Antibody Fv variants against the UPF0386 protein HNE_3437

The target is the UPF0386 protein HNE_3437 from Hyphomonas neptunium.

Target sequence: MDISRAEQRILHLLAQGGRIDLVRDEAGKLTDAHCYSRDGWRYTGLDMALFRKLKRRRTIASERGQPYRITRRGLQLVRSQPDNC

Starting Fv, numbered sequentially along each chain: VH: QVQLQQSGTELMRPGASVKISCKAFGYTFTDYSMNWMKQRPGQGLDWIGYIYVENDFTTNNRKFKGKATLTVDRSSSTAYMELSSLTSEDSAVYYCARGFTFASPFDYWGQGTLVTVSA VL: DIVLTQSPTYLAVSLGQRATISCRASESVIIFDIDALHWYQQKPGQPPKLLIYRASNLASGIPARFSGSGSRTDFTLTINPVETDDVATYYCQQSSLFKSTFGSGTKLEIK

A model of the two together, with the target as the first chain:
């Protein structure tokens, strides 16, 4: 399965200890997702479309709704990309 | 104090494999990545790849596909690089260096390991 | 891959004068709104030593006569004044993508 360079950048960030925090409005509706490096730098290359795509591919997951972190499937998918080796 | 201690000089024959060690001191080994570099005599630095210690995730330079395998032993705070199917082109000094995440430099380096592959 | 082109390859500078070393990236090295471009000094028989990180930040223990400047794709390492201890090879390196790369190096000599 091939993934875009934008997806690969997110997954590499998460593979190095990064996370995705969800943002909800007052009614609890998901409105945004924020990607952070391990040391807390905000990466602005994540939007909701990319977040939903990564989740659909089961490359990210959370234990209690957040934070989202890379899964074993996500690590394997990034490792298998032509650019990773 | 942060220190990276590499294993000693390796004199090898063509076709053999060699495993170089890099033992980390003075920091939490699992919080960082370990990067590996190749430098042939009188030449520049080639980045081989890294391993993120916490989860064994690796990324390699395409140039070293099938040549270098990166591993860690967390219990001994030691990173390893194995070079396979050695040729004279693999004769070089190899360095380990501590990294962190994107935008971070390699702040501490091992002293280097000379690998010589006989012609 | 991001290619880093250093110039000049060799540089001879009189003691007390200014040395200027250029590094040009084939594409922007900006991530997190930071220039992920670093400079190293390497003397014969020694590992590289970090001099400048993120374009312009002086590493711990490095003399103030070393400085870095530039952004995006064009970067400069400046040594002013040059001293005998500065005879070495200098490398730029980028860490803005999941694969790192080094420049080809600049050898500084005293003339």
């Amino acid at each position: 399965m091939d993934i875009s360079r934008a997806e690969q950048r997110i997954l590499h960030l998460l593979a190095q200890g990064g996370r995705i925090d969800l943002v909800r409005d007052e009614a609890g509706k998901l409105t945004d997702a924020h990607c952070y490096s391990r040391d807390g730098w905000r990466y602005t290359g994540l939007d909701m479309a990319l977040f939903r795509k990564l989740k659909r591919r089961r490359t990210i997951a959370s234990e209690r709704g957040q934070p989202y972190r890379i899964t074993r499937r996500g690590l394997q998918l990034v490792r298998s990309q032509p650019d990773n080796c | 104090q942060v220190q990276l201690q590499q294993s000693g000089t390796e004199l090898m024959r063509p076709g053999a494999s060699v495993k170089i060690s890099c033992k980390a001191f003075g920091y939490t080994f699992t919080d960082y990545s370990m990067n590996w570099m190749k430098q042939r005599p009188g030449q520049g630095l080639d980045w081989i790849g890294y391993i993120y210690v916490e989860n064994d995730f690796t990324t390699n330079n395409r140039k070293f596909k099938g040549k270098a395998t990166l591993t860690v032993d967390r219990s001994s705070s030691t990173a390893y690089m194995e070079l396979s199917s050695l040729t004279s082109e693999d004769s070089a000094v190899y360095y380990c260096a501590r990294g962190f995440t994107f935008a971070s430099p390699f702040d501490y380096w091992g002293q280097g390991t000379l690998v010589t592959v006989s012609a | 891959d991001i290619v880093l082109t250093q110039s000049p390859t060799y540089l001879a500078v009189s003691l007390g004068q200014r040395a200027t070393i250029s590094c040009r990236a084939s594409e922007s090295v900006i991530i997190f709104d930071i220039d992920a471009l670093h400079w190293y000094q390497q003397k014969p028989g020694q590992p590289p030593k970090l001099l400048i990180y993120r374009a312009s930040n002086l590493a711990s223990g490095i003399p103030a006569r070393f400085s870095g400047s530039g952004s995006r794709t064009d970067f400069t390492l400046t040594i002013n004044p040059v001293e005998t201890d500065d005879v070495a090879t200098y490398y730029c390196q980028q860490s803005s993508l999941f694969k790192s790369t080094f420049g080809s190096g600049t050898k500084l000599e005293i003339k």

All structures and binding outcomes here are computed predictions, and none has been measured.

1. The first variant combines VH F100K and VL L97F. VH Phe100 rests on target Arg38 and Asp39, while VL Leu97 only grazes target Arg9. The variant ranks higher than the starting design and becomes the baseline. VH Lys100 forms a salt bridge with Asp39, and VL Phe97 packs against Arg9. Either gain may outweigh the hydrogen bonds lost from VH Thr58 and Thr59.

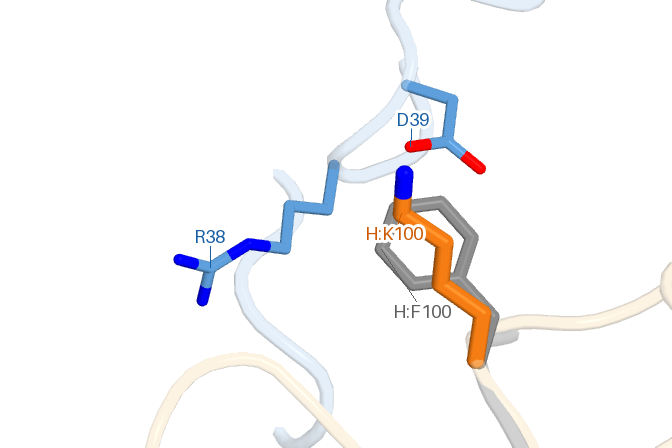
VH F100K beside target Arg38 and Asp39, with the old side chain gray, the new one orange and target residues blue. Each close-up shows one of several predicted models, with close polar atoms joined by dashes; some don't hold up in repeat predictions, and the text doesn't count them.

2. VH D56G replaces a residue whose backbone hydrogen-bonds to target Arg79, and VL I34V shortens one lying against target Trp41. The ranking is essentially unchanged, so the baseline stays. VH Gly56 makes no lasting contact, but VL Val34 still reaches Trp41. The Arg79 bond seems dispensable, or is offset by small gains elsewhere.

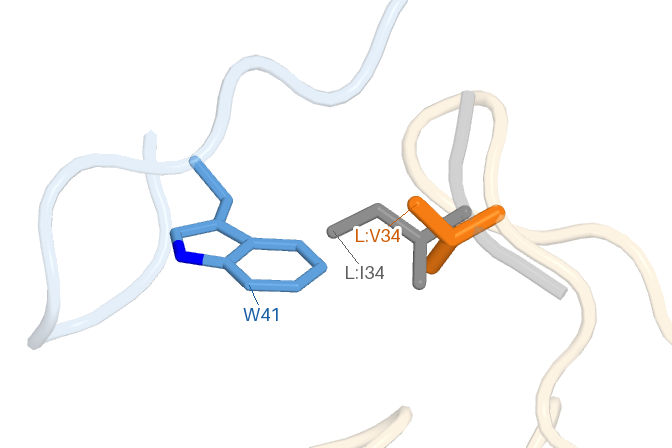
VL I34V beside target Trp41.

3. VL I34V is now made alone, at the same contact with target Trp41. This variant ranks level with the baseline and is not kept. Valine preserves the packing, which suggests that isoleucine's extra carbon adds little.

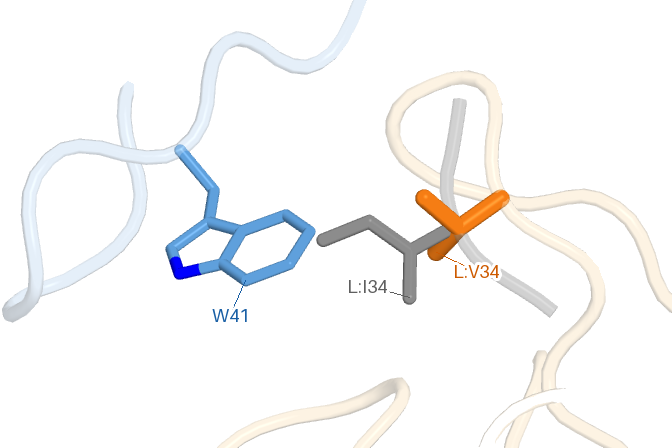
VL I34V and target Trp41.

4. Three edits come together: VH F57L, VH T101N and VL F98N. VH Phe57 covers target His12, Ala15, Leu75 and Val78; VH Thr101 skims target Gln16, Ser37 and Asp39; VL Phe98 meets target His12 and Cys85. The rank holds steady, and the baseline stands. VH Leu57 retains only His12, while VH Asn101 and VL Asn98 hydrogen-bond to Asp39 and His12, respectively. New polar contacts may compensate for lost nonpolar packing.

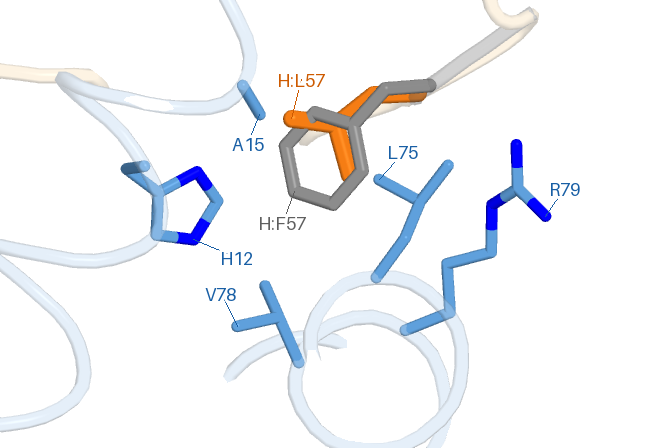
VH F57L with target His12, Ala15, Leu75, Val78 and Arg79.

5. VH N55M is paired with VL F97I. VH Asn55 hydrogen-bonds to the backbone of target Ala15 and touches target Leu75, and VL Phe97 lies against target Arg9. The pair ranks lower and is dropped. VH Met55 packs against target Ala15 and Ile70 but cannot donate the side-chain hydrogen bond, and VL Ile97 scarcely reaches Arg9. Either loss could be responsible.

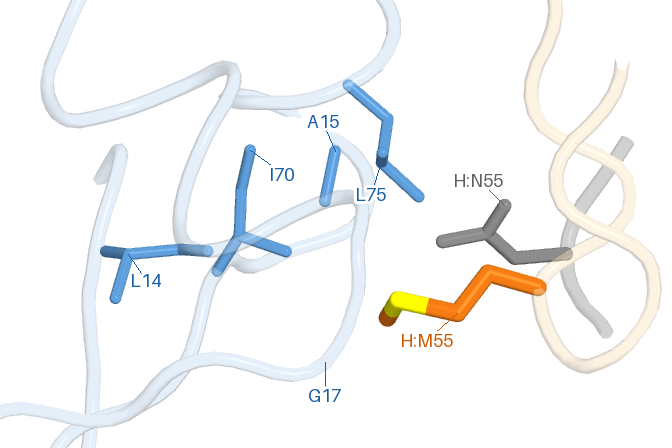
VH N55M with target Leu14, Ala15, Gly17, Ile70 and Leu75.

6. This variant carries VH N55T, F102Q and A103T. In the baseline, VH Asn55 bonds to target Ala15, VH Phe102 sits on target His12, Leu13 and Gln16, and VH Ala103 touches target Trp41. It ranks far lower and is discarded. No reliable binding mode emerges, so contacts cannot show which edit is at fault.

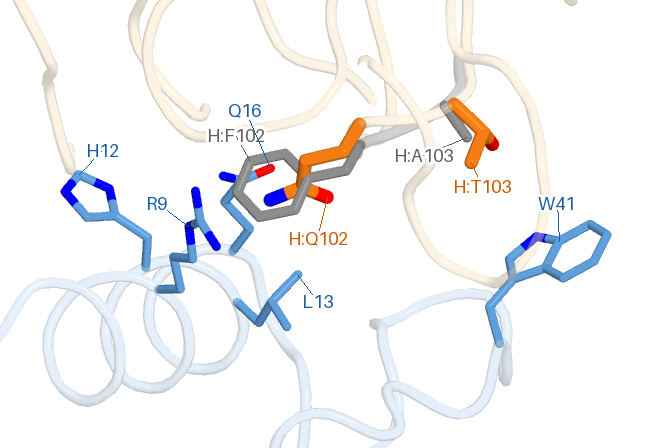
VH F102Q and A103T with target Arg9, His12, Leu13, Gln16 and Trp41.

7. VL F32V, R54K and F97I are made together. VL Phe32 nestles among target Leu13, Ser37, Trp41, Arg42 and Tyr43, while VL Arg54 touches Trp41 and VL Phe97 touches target Arg9. The result ranks below the baseline, which is retained. VL Val32 reaches only target Tyr43 and Thr44, VL Lys54 loses steady contact, and VL Ile97 just brushes Arg9. Reduced packing probably contributes, as may the loss of the VH Lys100 salt bridge.

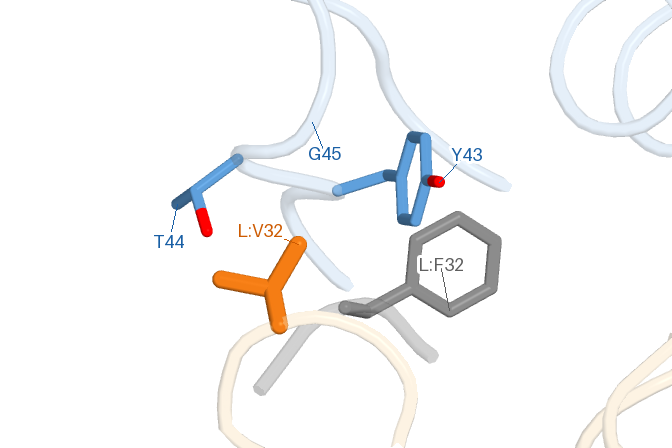
VL F32V with target Tyr43, Thr44 and Gly45, the old binder laid onto the new pose.

8. VH Y52E and K100R alter two polar contacts. VH Tyr52 packs against target Gln16 and hydrogen-bonds to its backbone and to target Arg38, and VH Lys100 pairs with target Asp39. The variant ranks far lower and is set aside. Its placement on the target is uncertain. Since arginine preserves the positive charge, losing the tyrosine is the likelier cause, though neither edit is isolated.

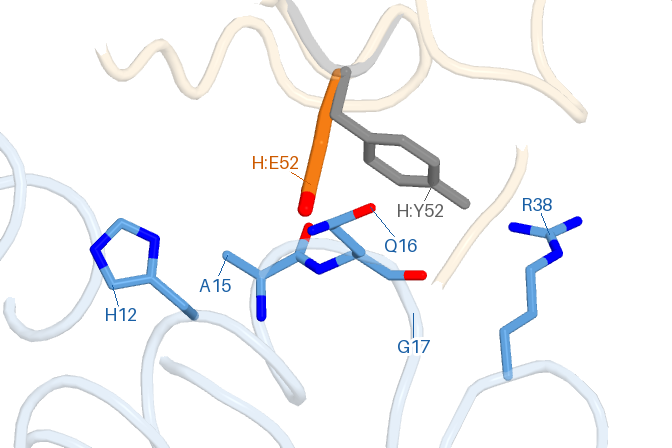
VH Y52E laid onto the earlier design's pose, with target His12, Ala15, Gln16, Gly17 and Arg38.

9. VL E27A, F32G and F98G trim three side chains. VL Glu27 grazes target Arg5, VL Phe32 occupies the patch around target Trp41, and VL Phe98 meets target His12 and Cys85. A lower rank leaves the baseline in place. VL Ala27 has no stable contact, and both glycines touch the target only faintly. Removing two rings likely costs packing, and glycine may also loosen the loops.

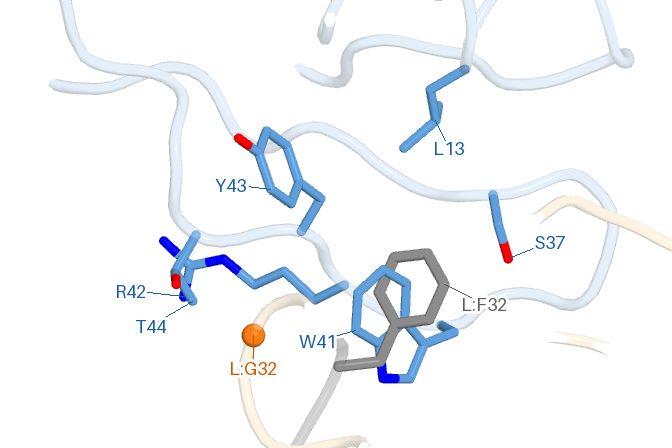
VL F32G with target Leu13, Ser37, Trp41, Arg42, Tyr43 and Thr44.

10. VH A103D and VL F32W enlarge two residues that both touch target Trp41. The combination ranks far lower and is not kept. No dependable complex is predicted. A carboxylate and a larger ring may crowd this largely nonpolar patch, but there are no contacts to confirm it.

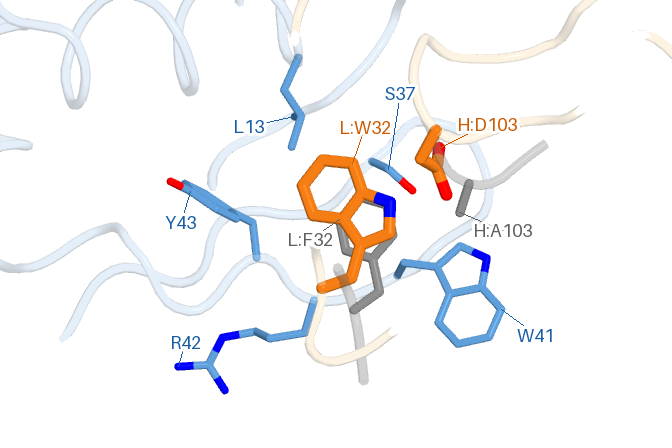
VL F32W and VH A103D with target Leu13, Ser37, Trp41, Arg42 and Tyr43.

11. VL I34K alone puts lysine where isoleucine rests on target Trp41. It ranks higher and becomes the baseline. VL Lys34 keeps that contact, and VH Thr101 gains a hydrogen bond to target Gln16. Lysine can lay its carbon chain along an aromatic ring and attract it with its charge, which might explain why it helps where valine makes no difference.

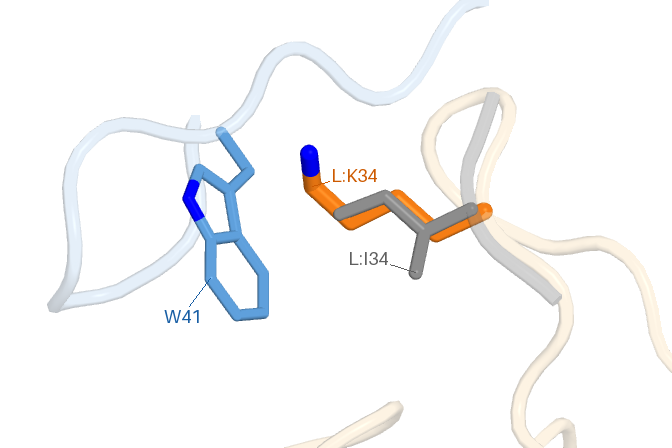
VL I34K beside target Trp41.

12. VL F97Y adds a hydroxyl to the ring lying against target Arg9. The variant ranks about the same, and the baseline keeps phenylalanine. VL Tyr97 packs against target Arg5 instead, and VH Phe102 loses its packing with target Gln16. Either ring appears acceptable beside these arginines.

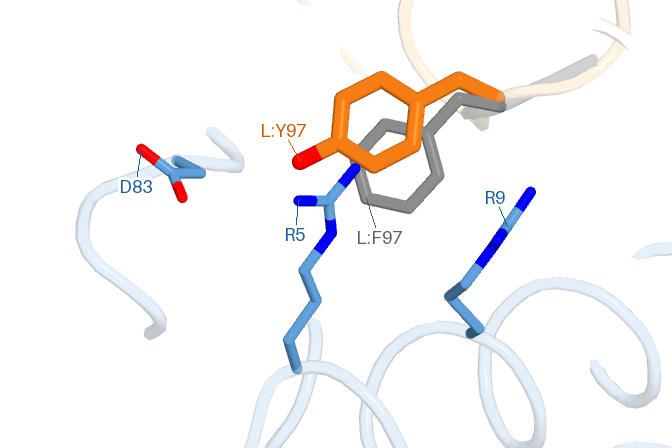
VL F97Y with target Arg5, Arg9 and Asp83.

13. VH F106L and VL S96V change two residues with no persistent target contact. Together they rank higher and are carried forward. Neither new residue engages the target, although VH Thr59 gains a hydrogen bond to target His12 and VH Ala103 leaves target Trp41. The contacts do not explain the gain, which may come from a change in how the loops are supported.

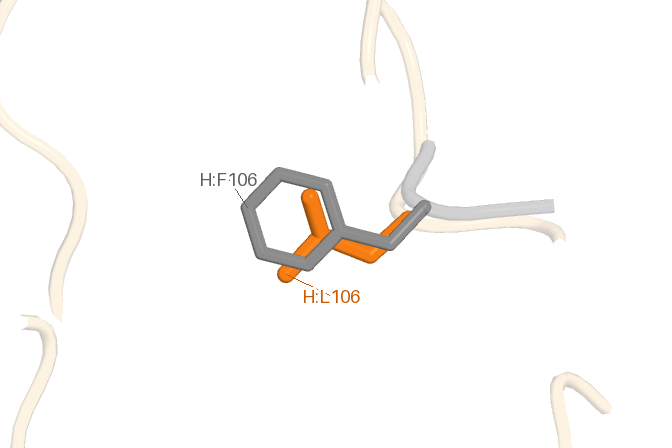
VH F106L, with no target residue close enough to be drawn.

14. VH S33G, VH F102K and VL R54W come next. VH Ser33 makes no steady contact, and VL Arg54 touches target Trp41. VH Phe102 packs against target His12, Leu13 and Gln16, with a backbone hydrogen bond to the last. The variant ranks higher, and all three edits enter the baseline. VH Lys102 keeps only the backbone bond, while VH Gly33 and VL Trp54 have no lasting contacts. The interface rearranges: VH Phe57 gains target Gln16 and Asn84, VH Tyr50 and Tyr52 lose their hydrogen bonds to Gln16, and VH Asp31 trades its salt bridge with target Arg38 for a backbone bond. A better overall fit is plausible, but no single edit can be credited.

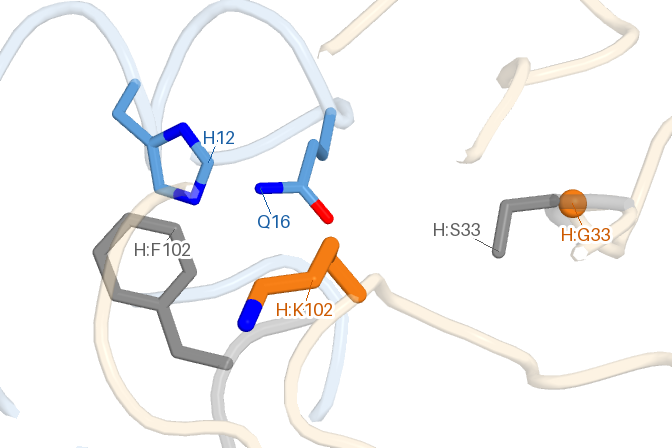
VH F102K and S33G with target His12 and Gln16, the old binder laid onto the new pose.

15. VH K100E accompanies VL F32W. VH Lys100 now touches target Asp39 and bonds through its backbone to target Arg38, close to that residue's like charge. VL Phe32 still occupies the patch around target Trp41. This variant ranks far lower and is dropped. VH Glu100 forms a salt bridge with Arg38 but sits near the negative Asp39, and VL Trp32 touches the same residues as phenylalanine. Repulsion or a strained fit of the larger ring could be the cause.

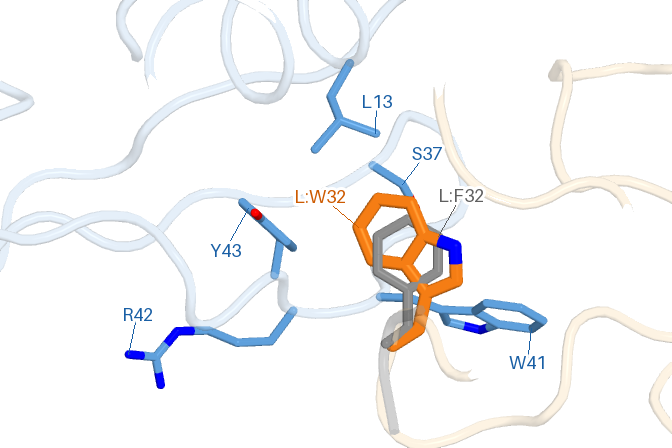
VL F32W with target Leu13, Ser37, Trp41, Arg42 and Tyr43.

16. VH T59A is combined with VL F97L. VH Thr59 touches target His12 and hydrogen-bonds to target Asn84, and VL Phe97 now spans target Arg9, His12, Leu13 and Tyr43. The rank falls, so the baseline stays. VH Ala59 lacks the hydroxyl and hardly reaches either partner, while VL Leu97 keeps only Arg9 and Leu13. Both losses plausibly matter.

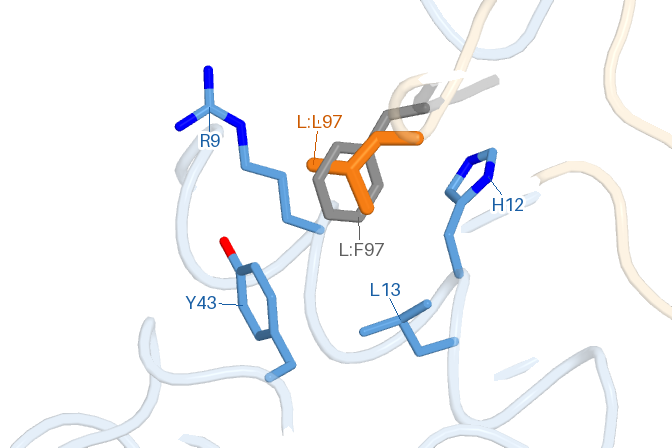
VL F97L with target Arg9, His12, Leu13 and Tyr43.

17. VH F57S and T101V follow. VH Phe57 covers target Ala15, Gln16, Leu75, Val78 and Asn84, and VH Thr101 leans on target Arg38. The variant ranks far below the baseline and is discarded. Both new side chains make only glancing contacts. Serine is probably too small and polar for a patch where leucine was tolerated, though the valine may share the cost.

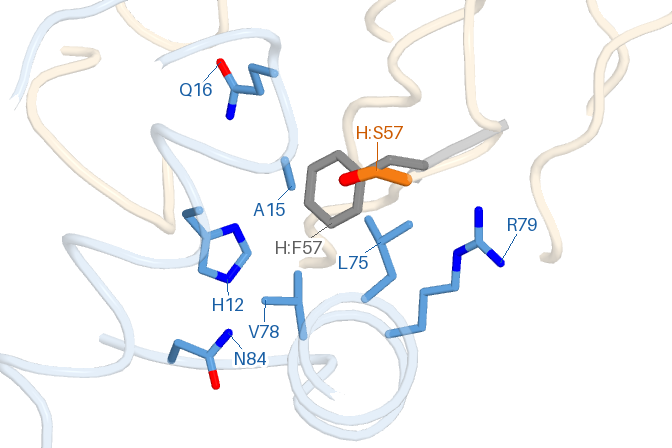
VH F57S with target His12, Ala15, Gln16, Leu75, Val78, Arg79 and Asn84.

18. VH F57A, VL F32Y and VL F97L replace the rings lying on target Leu75 and Val78, on target Trp41 and Tyr43, and on target Arg9 and His12, respectively. The variant ranks far lower and is not kept. The prediction settles on no trustworthy arrangement, possibly because three broad contacts are disturbed at once.

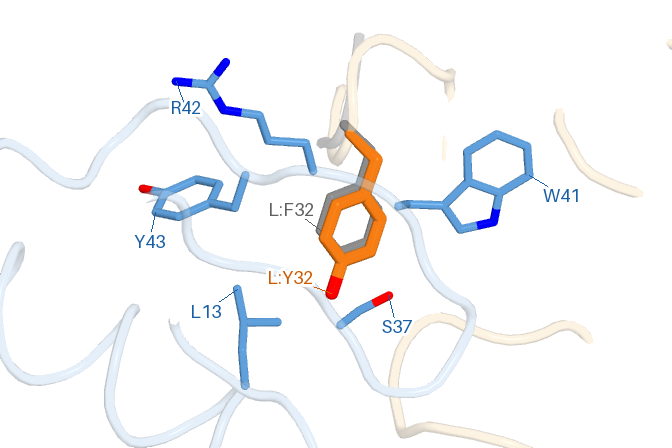
VL F32Y laid onto the earlier design's pose, with target Leu13, Ser37, Trp41, Arg42 and Tyr43.

The best design is variant 14, which ranks far higher than the start and has a confidently predicted interface. It carries VH S33G, F100K, F102K and F106L, with VL I34K, R54W, S96V and L97F.

Final Fv: VH: QVQLQQSGTELMRPGASVKISCKAFGYTFTDYGMNWMKQRPGQGLDWIGYIYVENDFTTNNRKFKGKATLTVDRSSSTAYMELSSLTSEDSAVYYCARGKTKASPLDYWGQGTLVTVSA VL: DIVLTQSPTYLAVSLGQRATISCRASESVIIFDKDALHWYQQKPGQPPKLLIYWASNLASGIPARFSGSGSRTDFTLTINPVETDDVATYYCQQSVFFKSTFGSGTKLEIK

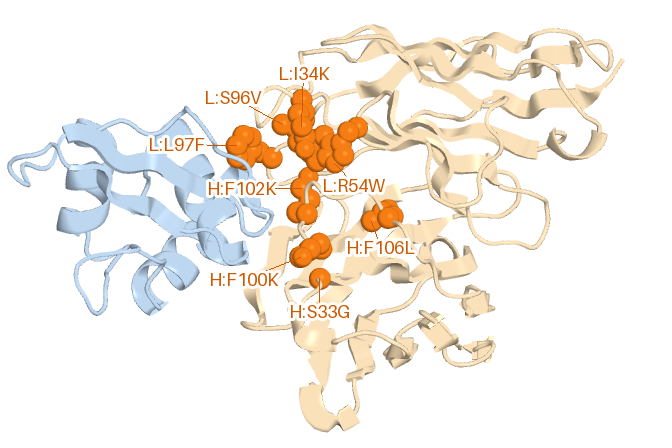
The final complex, with the target pale blue, the binder pale orange and side chains that differ from the start as orange spheres.

The predictions favor broad packing by phenylalanines: VH Phe57 over target Ala15, Leu75 and Val78, VL Phe32 among target Leu13, Trp41 and Tyr43, and VL Phe97 beside target Arg9, where tyrosine also serves. VL Phe98 covers target His12 and its surroundings, though asparagine is tolerated there in one combination. The favored polar contacts are VH Tyr52 with target Arg38, VH Asn55 with the target Ala15 backbone, and VH Thr59 with target Asn84. Lysine is preferred at VL 34, against target Trp41, and at VH 100, beside target Asp39.

The predictions disfavor very small residues at VH 57, aliphatic ones at VL 97, every tested replacement of VL Phe32 or VH Asn55, and acidic residues at VH 52, 100 and 103. These cautions all come from combined edits, so each is provisional for its individual position.